Interviewer: The target is a YcfA family protein from Bacteroidales.

Target sequence: MYNRSNITTFAVLKLNKRSMKVVKVSKIIHDLEKAGWRMDRMRGSHREYVHPTKKGTVTVNGKKSDDVCGFLLKSIERQSGMKF

Starting minibinder: PPGQTLADMREMAEQGRELAEATDDPELKRRYARLARKYRRAEAAGFSPDDRMRLIDEFNSLLKDIIRAA

Computed backbone of the complex, before any changes:
Amino acid sequence: MYNRSNITTFAVLKLNKRSMKVVKVSKIIHDLEKAGWRMDRMRGSHREYVHPTKKGTVTVNGKKSDDVCGFLLKSIERQSGMKF
Amino acid sequence: PPGQTLADMREMAEQGRELAEATDDPELKRRYARLARKYRRAEAAGFSPDDRMRLIDEFNSLLKDIIRAA
């Protein structure tokens, strides 16, 4: 028999797993470049992108084979104004 | 200006806490505990750019592992 905390915990994980979009770093890079963003600087696995007509930078964390989700995906979408 | 903000760091830490509380895997909970201590230390030191980059990578990895294990 489930208790209340186990049910709530399981429901939170299940909801996050189903609703959390996961995107490959390689797809993010491809879409950024197609939209005119260019890599300005790389520090380790962190790529910083600039755009000739847009202000600011987009920082993409991780290796090309890595997945991005949650807070990091949300941050990249805000920085770029794009959806992935 | 750097693209990632202090608000992004706070959202990161909140999401990490929520998922770590939800998982029943004790090793993932221990990974969160260690990472939360690193976060607090980096915050107290002013969130240097290198600390922010390292923390973001570690939190992203933890979140992915928690979701995969669910």
């Amino acid at each position: 028999m489930y208790n209340r905390s186990n049910i709530t915990t399981f429901a939170v994980l299940k909801l996050n797993k189903r609703s959390m979009k996961v995107v490959k770093v390689s797809k993010i890079i491809h879409d950024l470049e197609k939209a005119g963003w260019r890599m300005d600087r790389m520090r380790g696995s962190h790529r910083e992108y600039v755009h000739p007509t847009k202000k600011g930078t987009v920082t993409v964390n991780g290796k090309k084979s890595d997945d991005v989700c949650g807070f990091l995906l949300k941050s990249i979408e805000r920085q770029s104004g794009m959806k992935f | 200006p750097p693209g990632q903000t202090l608000a992004d760091m706070r959202e990161m830490a909140e999401q990490g806490r929520e998922l770590a509380e939800a998982t029943d895997d004790p090793e993932l909970k221990r990974r969160y505990a260690r990472l939360a201590r690193k976060y607090r230390r980096a915050e107290a030191a002013g969130f240097s750019p290198d600390d922010r980059m390292r923390l973001i990578d570690e939190f992203n990895s933890l979140l992915k592992d928690i979701i995969r294990a669910a």

Designer: All the structures and changes in binding here come from prediction, not measurement.

Interviewer: The first trial changes the binder's Asp50 to Gln. What does the aspartate touch?

Designer: From helix 3, it forms a salt bridge with the target's Arg43. The change is predicted to be neutral. Gln50 finds no lasting contact, so that bridge seems dispensable. The starting design remains the running best.

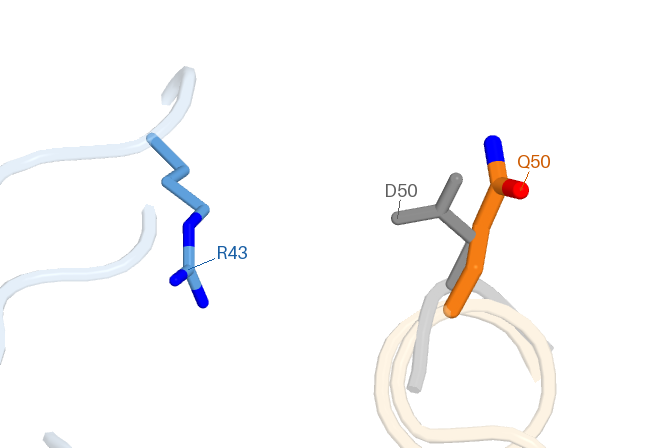
Asp50 to Gln near Arg43, with the old side chain gray, the new one orange and target residues blue. In every panel, a dashed line is a polar contact in that particular model; the text counts only contacts that most of the models share.

Interviewer: What about Ile56 to Lys, in the same helix?

Designer: Ile56 rests against the target's Phe71 and Leu72. The variant is predicted to bind far worse, and cannot be placed reliably on the target. Putting a charge against two hydrophobic side chains is probably costly.

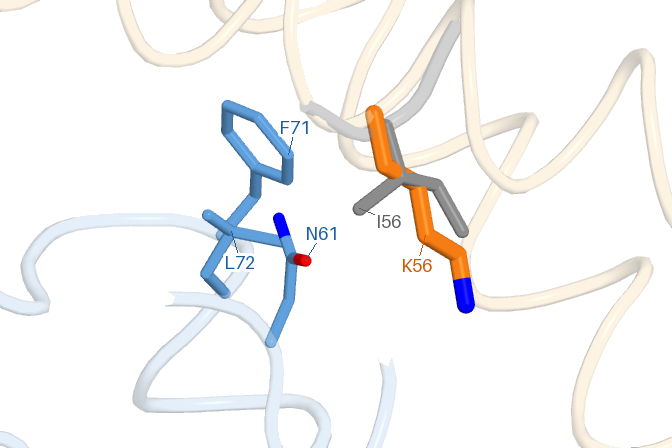
Ile56 to Lys, with the target's Asn61, Phe71 and Leu72.

Interviewer: And Met12 to Val, in helix 1?

Designer: Met12 also lies against the target's Phe71. Predicted binding is much weaker, with no trustworthy arrangement of the complex. Valine is hydrophobic too, but it is short, branched and less suited to a helix, so it may fail to reach the ring.

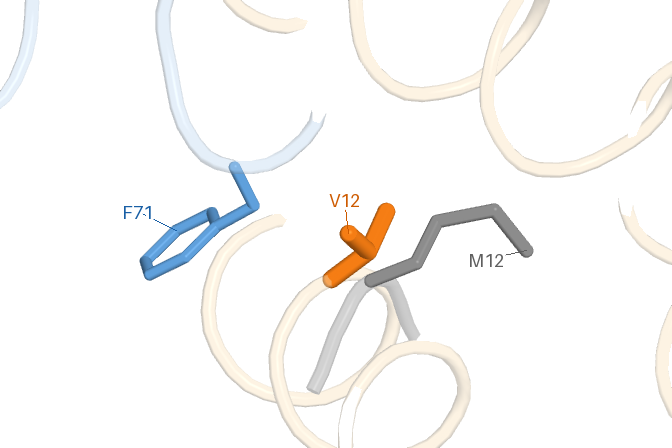
Met12 to Val beside the target's Phe71.

Interviewer: What happens with Thr23 to Leu?

Designer: Thr23 sits in a binder loop and only grazes the target's Thr9 and Leu13. The change is predicted to be strongly deleterious, leaving the binding mode uncertain. Such light contacts don't explain that, though leucine might disturb the turn after helix 1.

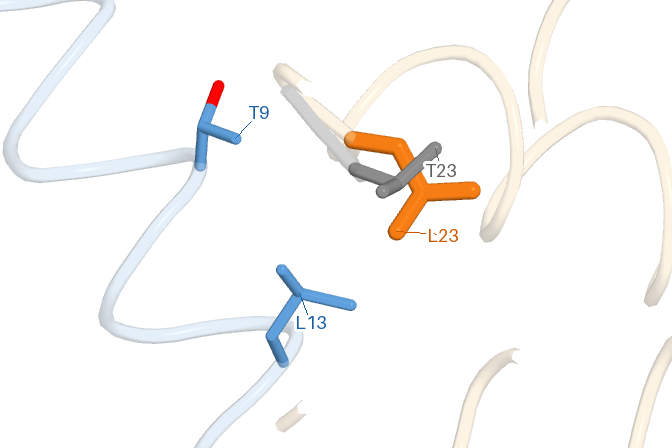
Thr23 to Leu, overlaid on the earlier pose, with the target's Thr9 and Leu13.

Interviewer: Back at position 12, how does Met12 to Asp fare?

Designer: This again replaces the methionine lying on the target's Phe71. The modelled interaction gets much weaker, and no dependable pose emerges. Valine and aspartate both lack methionine's reach, and aspartate adds a charge, which suggests this spot needs a long nonpolar side chain.

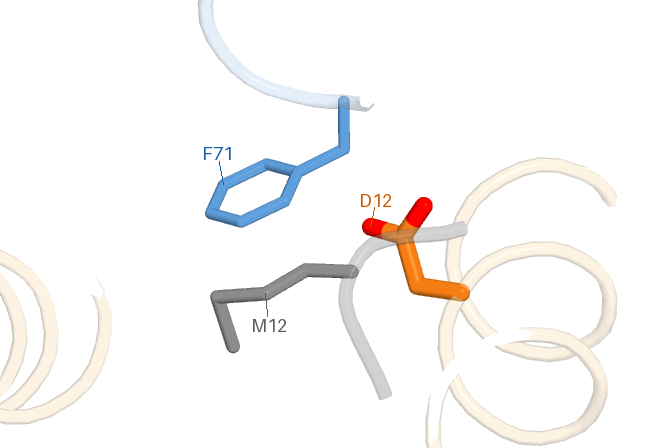
Met12 to Asp, overlaid on the earlier pose, with the target's Phe71.

Interviewer: What does Asn60 to Gln do?

Designer: Asn60, in helix 3, touches the target's Leu72. The variant is predicted to bind better and becomes the running best. Gln60 keeps that contact and adds a hydrogen bond to the backbone of the target's Cys69. One extra methylene apparently brings the amide within reach.

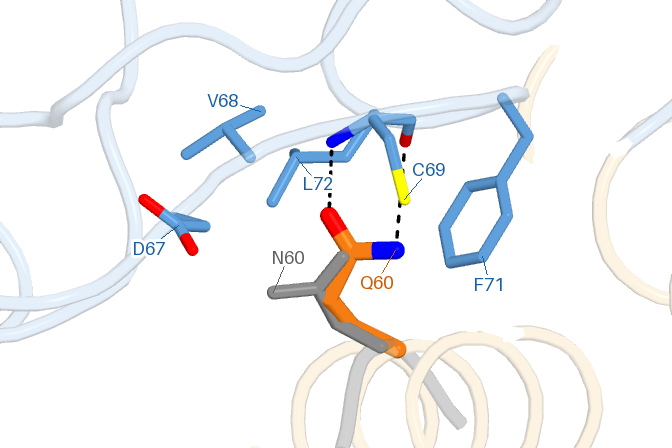
Asn60 to Gln, with the target's Asp67, Val68, Cys69, Phe71 and Leu72.

Interviewer: With Gln60 in place, what about Gln15 to Thr?

Designer: Gln15, in helix 1, lies over the target's Gly70 and hydrogen-bonds to the backbone of Phe71. The variant is expected to be a much weaker binder, and its position on the target is unclear. Threonine is polar, but probably cannot put its hydroxyl where the amide sits.

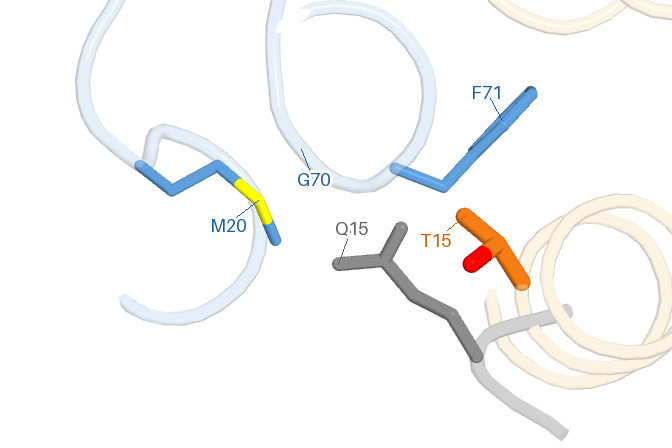
Gln15 to Thr, with the target's Met20, Gly70 and Phe71.

Interviewer: And Asp8 to His?

Designer: Asp8, in helix 1, makes a hydrogen bond to the target's Ser75 and a salt bridge with Arg78. Predicted binding is far weaker, without a credible docked structure. Histidine is bulkier and lacks the negative charge, so it is unlikely to serve both partners.

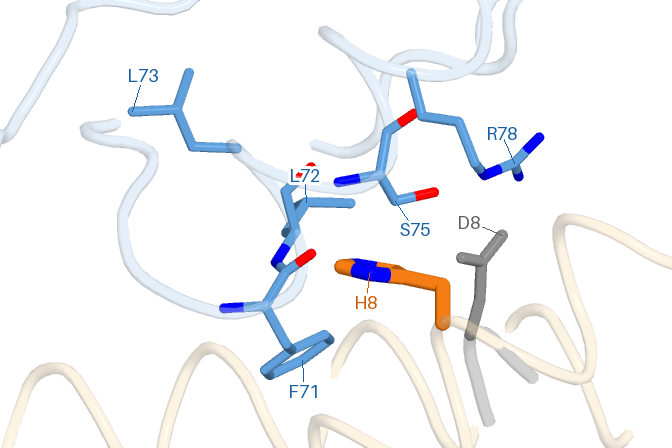
Asp8 to His, overlaid on the earlier pose, with target residues including Ser75 and Arg78.

Interviewer: How does Asp57 to Ser turn out?

Designer: In the running best, this helix 3 aspartate hydrogen-bonds to the target's Asn61. The change is predicted to be highly deleterious. Ser57 holds no steady contact, and the binder's Lys64 loses its hydrogen bond to the backbone of the target's Asp67. Serine may be too short to steady this part of the helix against the target.

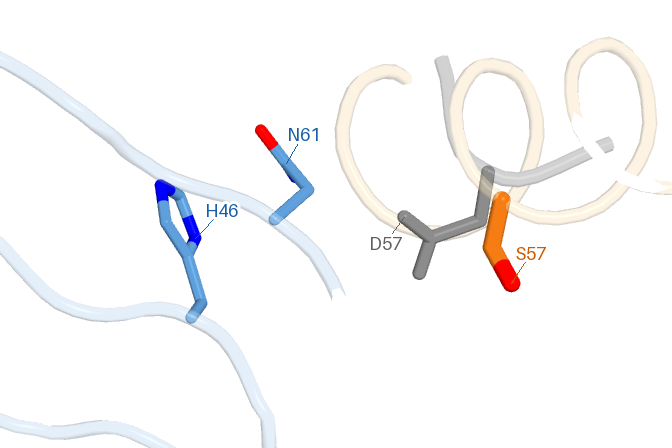
Asp57 to Ser, with the target's His46 and Asn61.

Interviewer: What about the same substitution in helix 1, Asp8 to Ser?

Designer: It replaces the carboxylate that engages the target's Ser75 and Arg78. This variant is predicted to bind much worse. Ser8 keeps the bond to Ser75 but loses the salt bridge. The binder's Glu11 switches from the target's Lys74 to Arg78, while the binder's Gly3 and Gln4 each lose a contact. As with histidine, the missing charge is a likely cause.

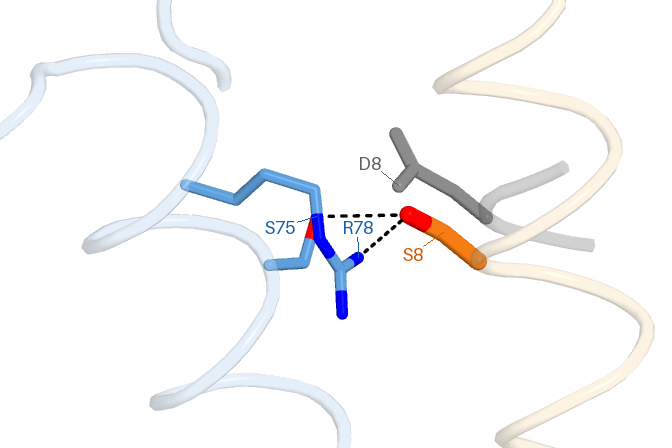
Asp8 to Ser, with the target's Ser75 and Arg78.

Interviewer: What happens with Gln60 to Met?

Designer: Gln60 touches the target's Leu72 and bonds to the Cys69 backbone. The modelled interaction gets far weaker. Methionine still meets Leu72 but cannot make that hydrogen bond, and several contacts elsewhere go, including the one from the binder's Lys64 to the target's Asp67 backbone. Taken with asparagine, this suggests the position needs both length and a polar tip.

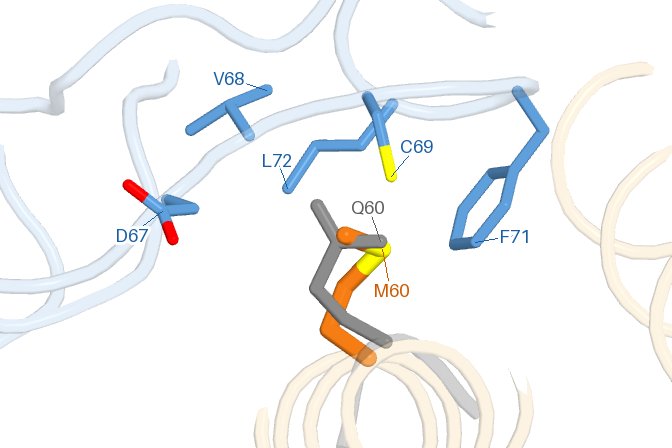
Gln60 to Met, with the target's Asp67, Val68, Cys69, Phe71 and Leu72.

Interviewer: And Gly3 to Leu, in the binder's N-terminal loop?

Designer: The backbone of Gly3 hydrogen-bonds to the target's Thr57 and Arg78. Predicted binding is weaker. Leu3 gives up those bonds and leans on the target's Thr59, which the binder's Gln4 no longer touches. Salt bridges gained elsewhere don't compensate. Glycine's small size and flexibility probably let the backbone come close.

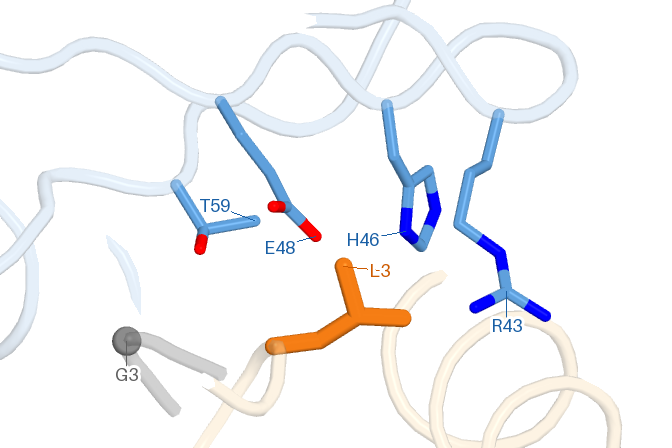
Gly3 to Leu, superposed in the new pose, with the target's Arg43, His46, Glu48 and Thr59.

Interviewer: How about Asp8 to Pro?

Designer: The aspartate's partners are still the target's Ser75 and Arg78. The change is predicted to be severely deleterious, and the complex has no reliable geometry. Proline may distort helix 1, but what all three replacements share is the loss of the carboxylate.

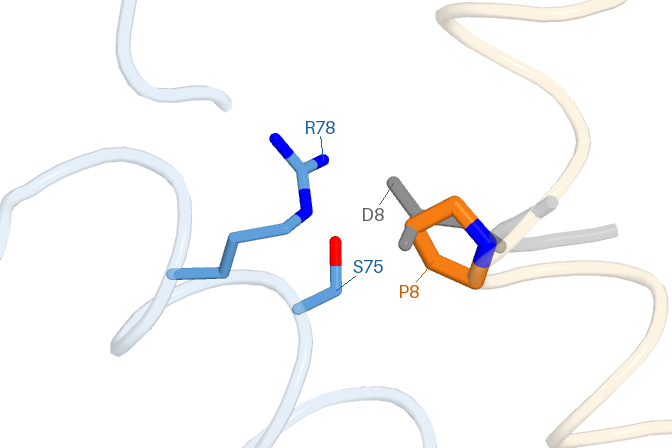
Asp8 to Pro, overlaid on the earlier pose, with the target's Ser75 and Arg78.

Interviewer: What does Ala70 to Glu do at the binder's C-terminus?

Designer: Ala70 touches the target's Leu13, and its backbone hydrogen-bonds to Lys17. Predicted binding is about the same, so the change is not kept. Glu70 forms salt bridges with the target's Lys17 and Arg18, but both it and the binder's Ala22 lose touch with Leu13. The gains and losses may cancel, as exposed salt bridges often add little.

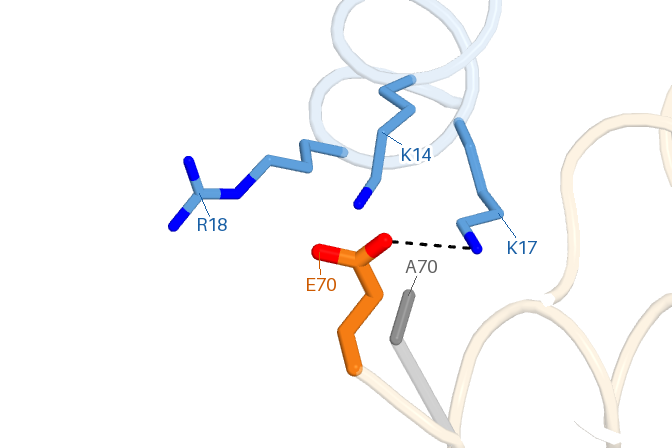
Ala70 to Glu, superposed in the new pose, with the target's Lys14, Lys17 and Arg18.

Interviewer: And at the other end, Pro2 to Ser?

Designer: Pro2 only brushes the target's Thr57. The variant is expected to be a stronger binder and becomes the running best, with Gln60 retained. Ser2 is just as peripheral, but the binder's Ala22, Gln60 and Leu63 gain contacts with the target's Thr9, Phe71 and Met20, respectively. A more flexible terminus might let the helices settle closer, though the local contacts offer no explanation.

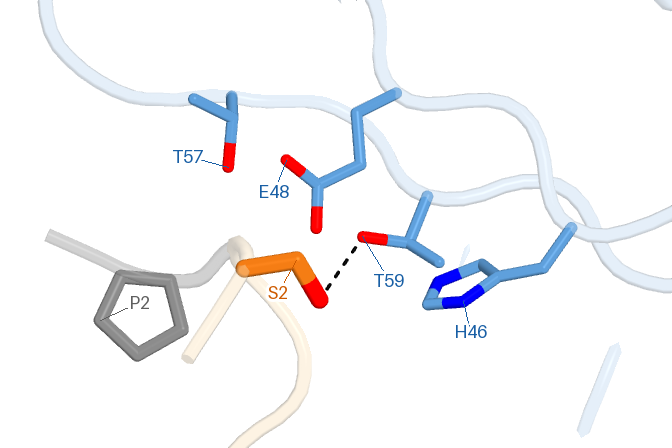
Pro2 to Ser, with the target's His46, Glu48, Thr57 and Thr59.

Interviewer: From that design, what about Gln15 to His?

Designer: Gln15 still covers the target's Gly70 and bonds to the Phe71 backbone. The variant is predicted to bind far worse. His15 merely skims the target's Met20, Gly70 and Phe71, and the binder's Gln60 and Ile67 each lose a contact. Like threonine, histidine seems unable to match glutamine's reach and hydrogen-bond geometry.

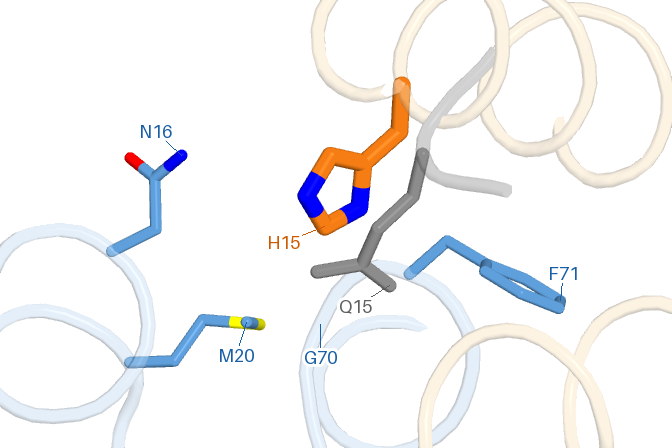
Gln15 to His, with the target's Asn16, Met20, Gly70 and Phe71.

Interviewer: How does Met53 to Trp fare?

Designer: Met53, in helix 3, rests on the target's His46. The modelled interaction gets weaker. Trp53 touches both His46 and Arg43, but the binder's Gln60 comes off the target's Phe71, and its Ile67 comes off Asn16. The bulky ring may shift the whole helix.

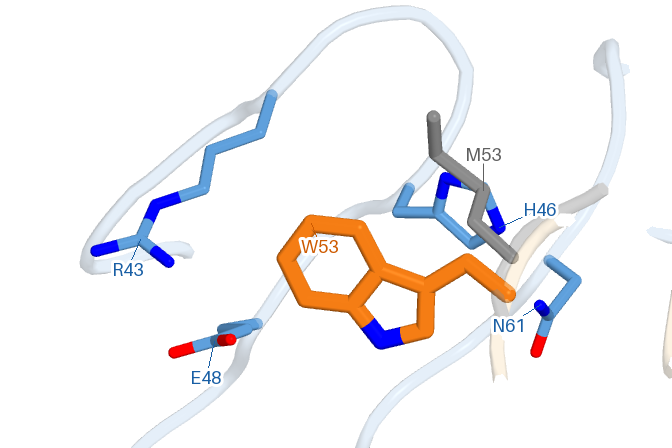
Met53 to Trp, with the target's Arg43, His46, Glu48 and Asn61.

Interviewer: And Glu21 to Pro?

Designer: Glu21, late in helix 1, has only a glancing contact with the target's Thr9. Predicted binding is much weaker. Pro21 makes no stable contact, and despite some gains elsewhere, the binder's Gln60 and Leu63 leave the target's Phe71 and its Glu11 loses Lys74. Proline lacks the backbone NH that a helix needs, so it probably bends this one and disturbs the fit.

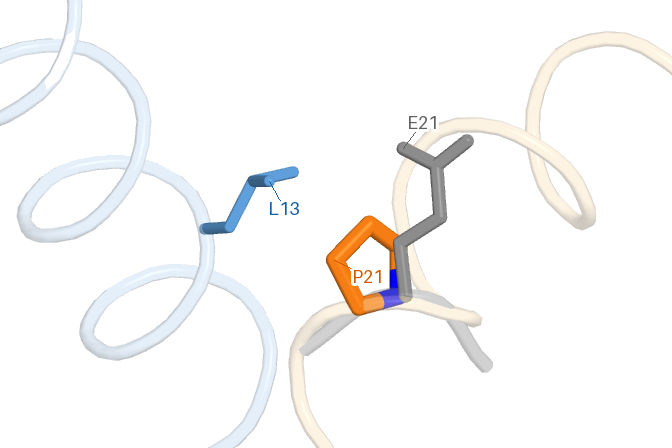
Glu21 to Pro, superposed in the new pose, with the target's Leu13.

Interviewer: Which design is best overall?

Designer: The one carrying Asn60 to Gln and Pro2 to Ser. It is predicted to bind far better than the start, with a confidently modelled interface.

Final sequence: PSGQTLADMREMAEQGRELAEATDDPELKRRYARLARKYRRAEAAGFSPDDRMRLIDEFQSLLKDIIRAA

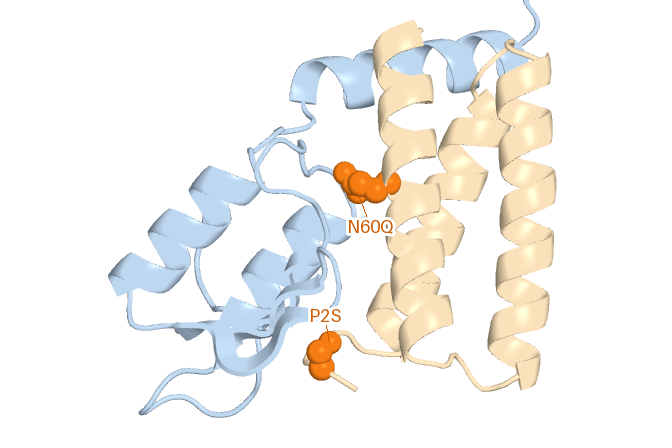
The final complex, with the target pale blue, the binder pale orange and the changed side chains as orange spheres.

Interviewer: What does this target want from a binder?

Designer: The predictions favor nonpolar cover for the target's Phe71 and Leu72, with long Met12 and hydrophobic Ile56 joined on Phe71 by the binder's Phe59 and Leu63. Around that patch, they favor glutamines at binder positions 15 and 60, which reach the target's backbone, and aspartate at 8, facing its Ser75 and Arg78. Aspartate is also preferred to serine at 57, although it has no steady contact in the final model. At the N-terminus, they favor serine at 2 and glycine at 3.

They disfavor charged or short side chains on the hydrophobic patch, proline within helix 1, and extra bulk at binder positions 3, 23 and 53. The outlying salt bridges from positions 50 and 70 make little difference to predicted binding.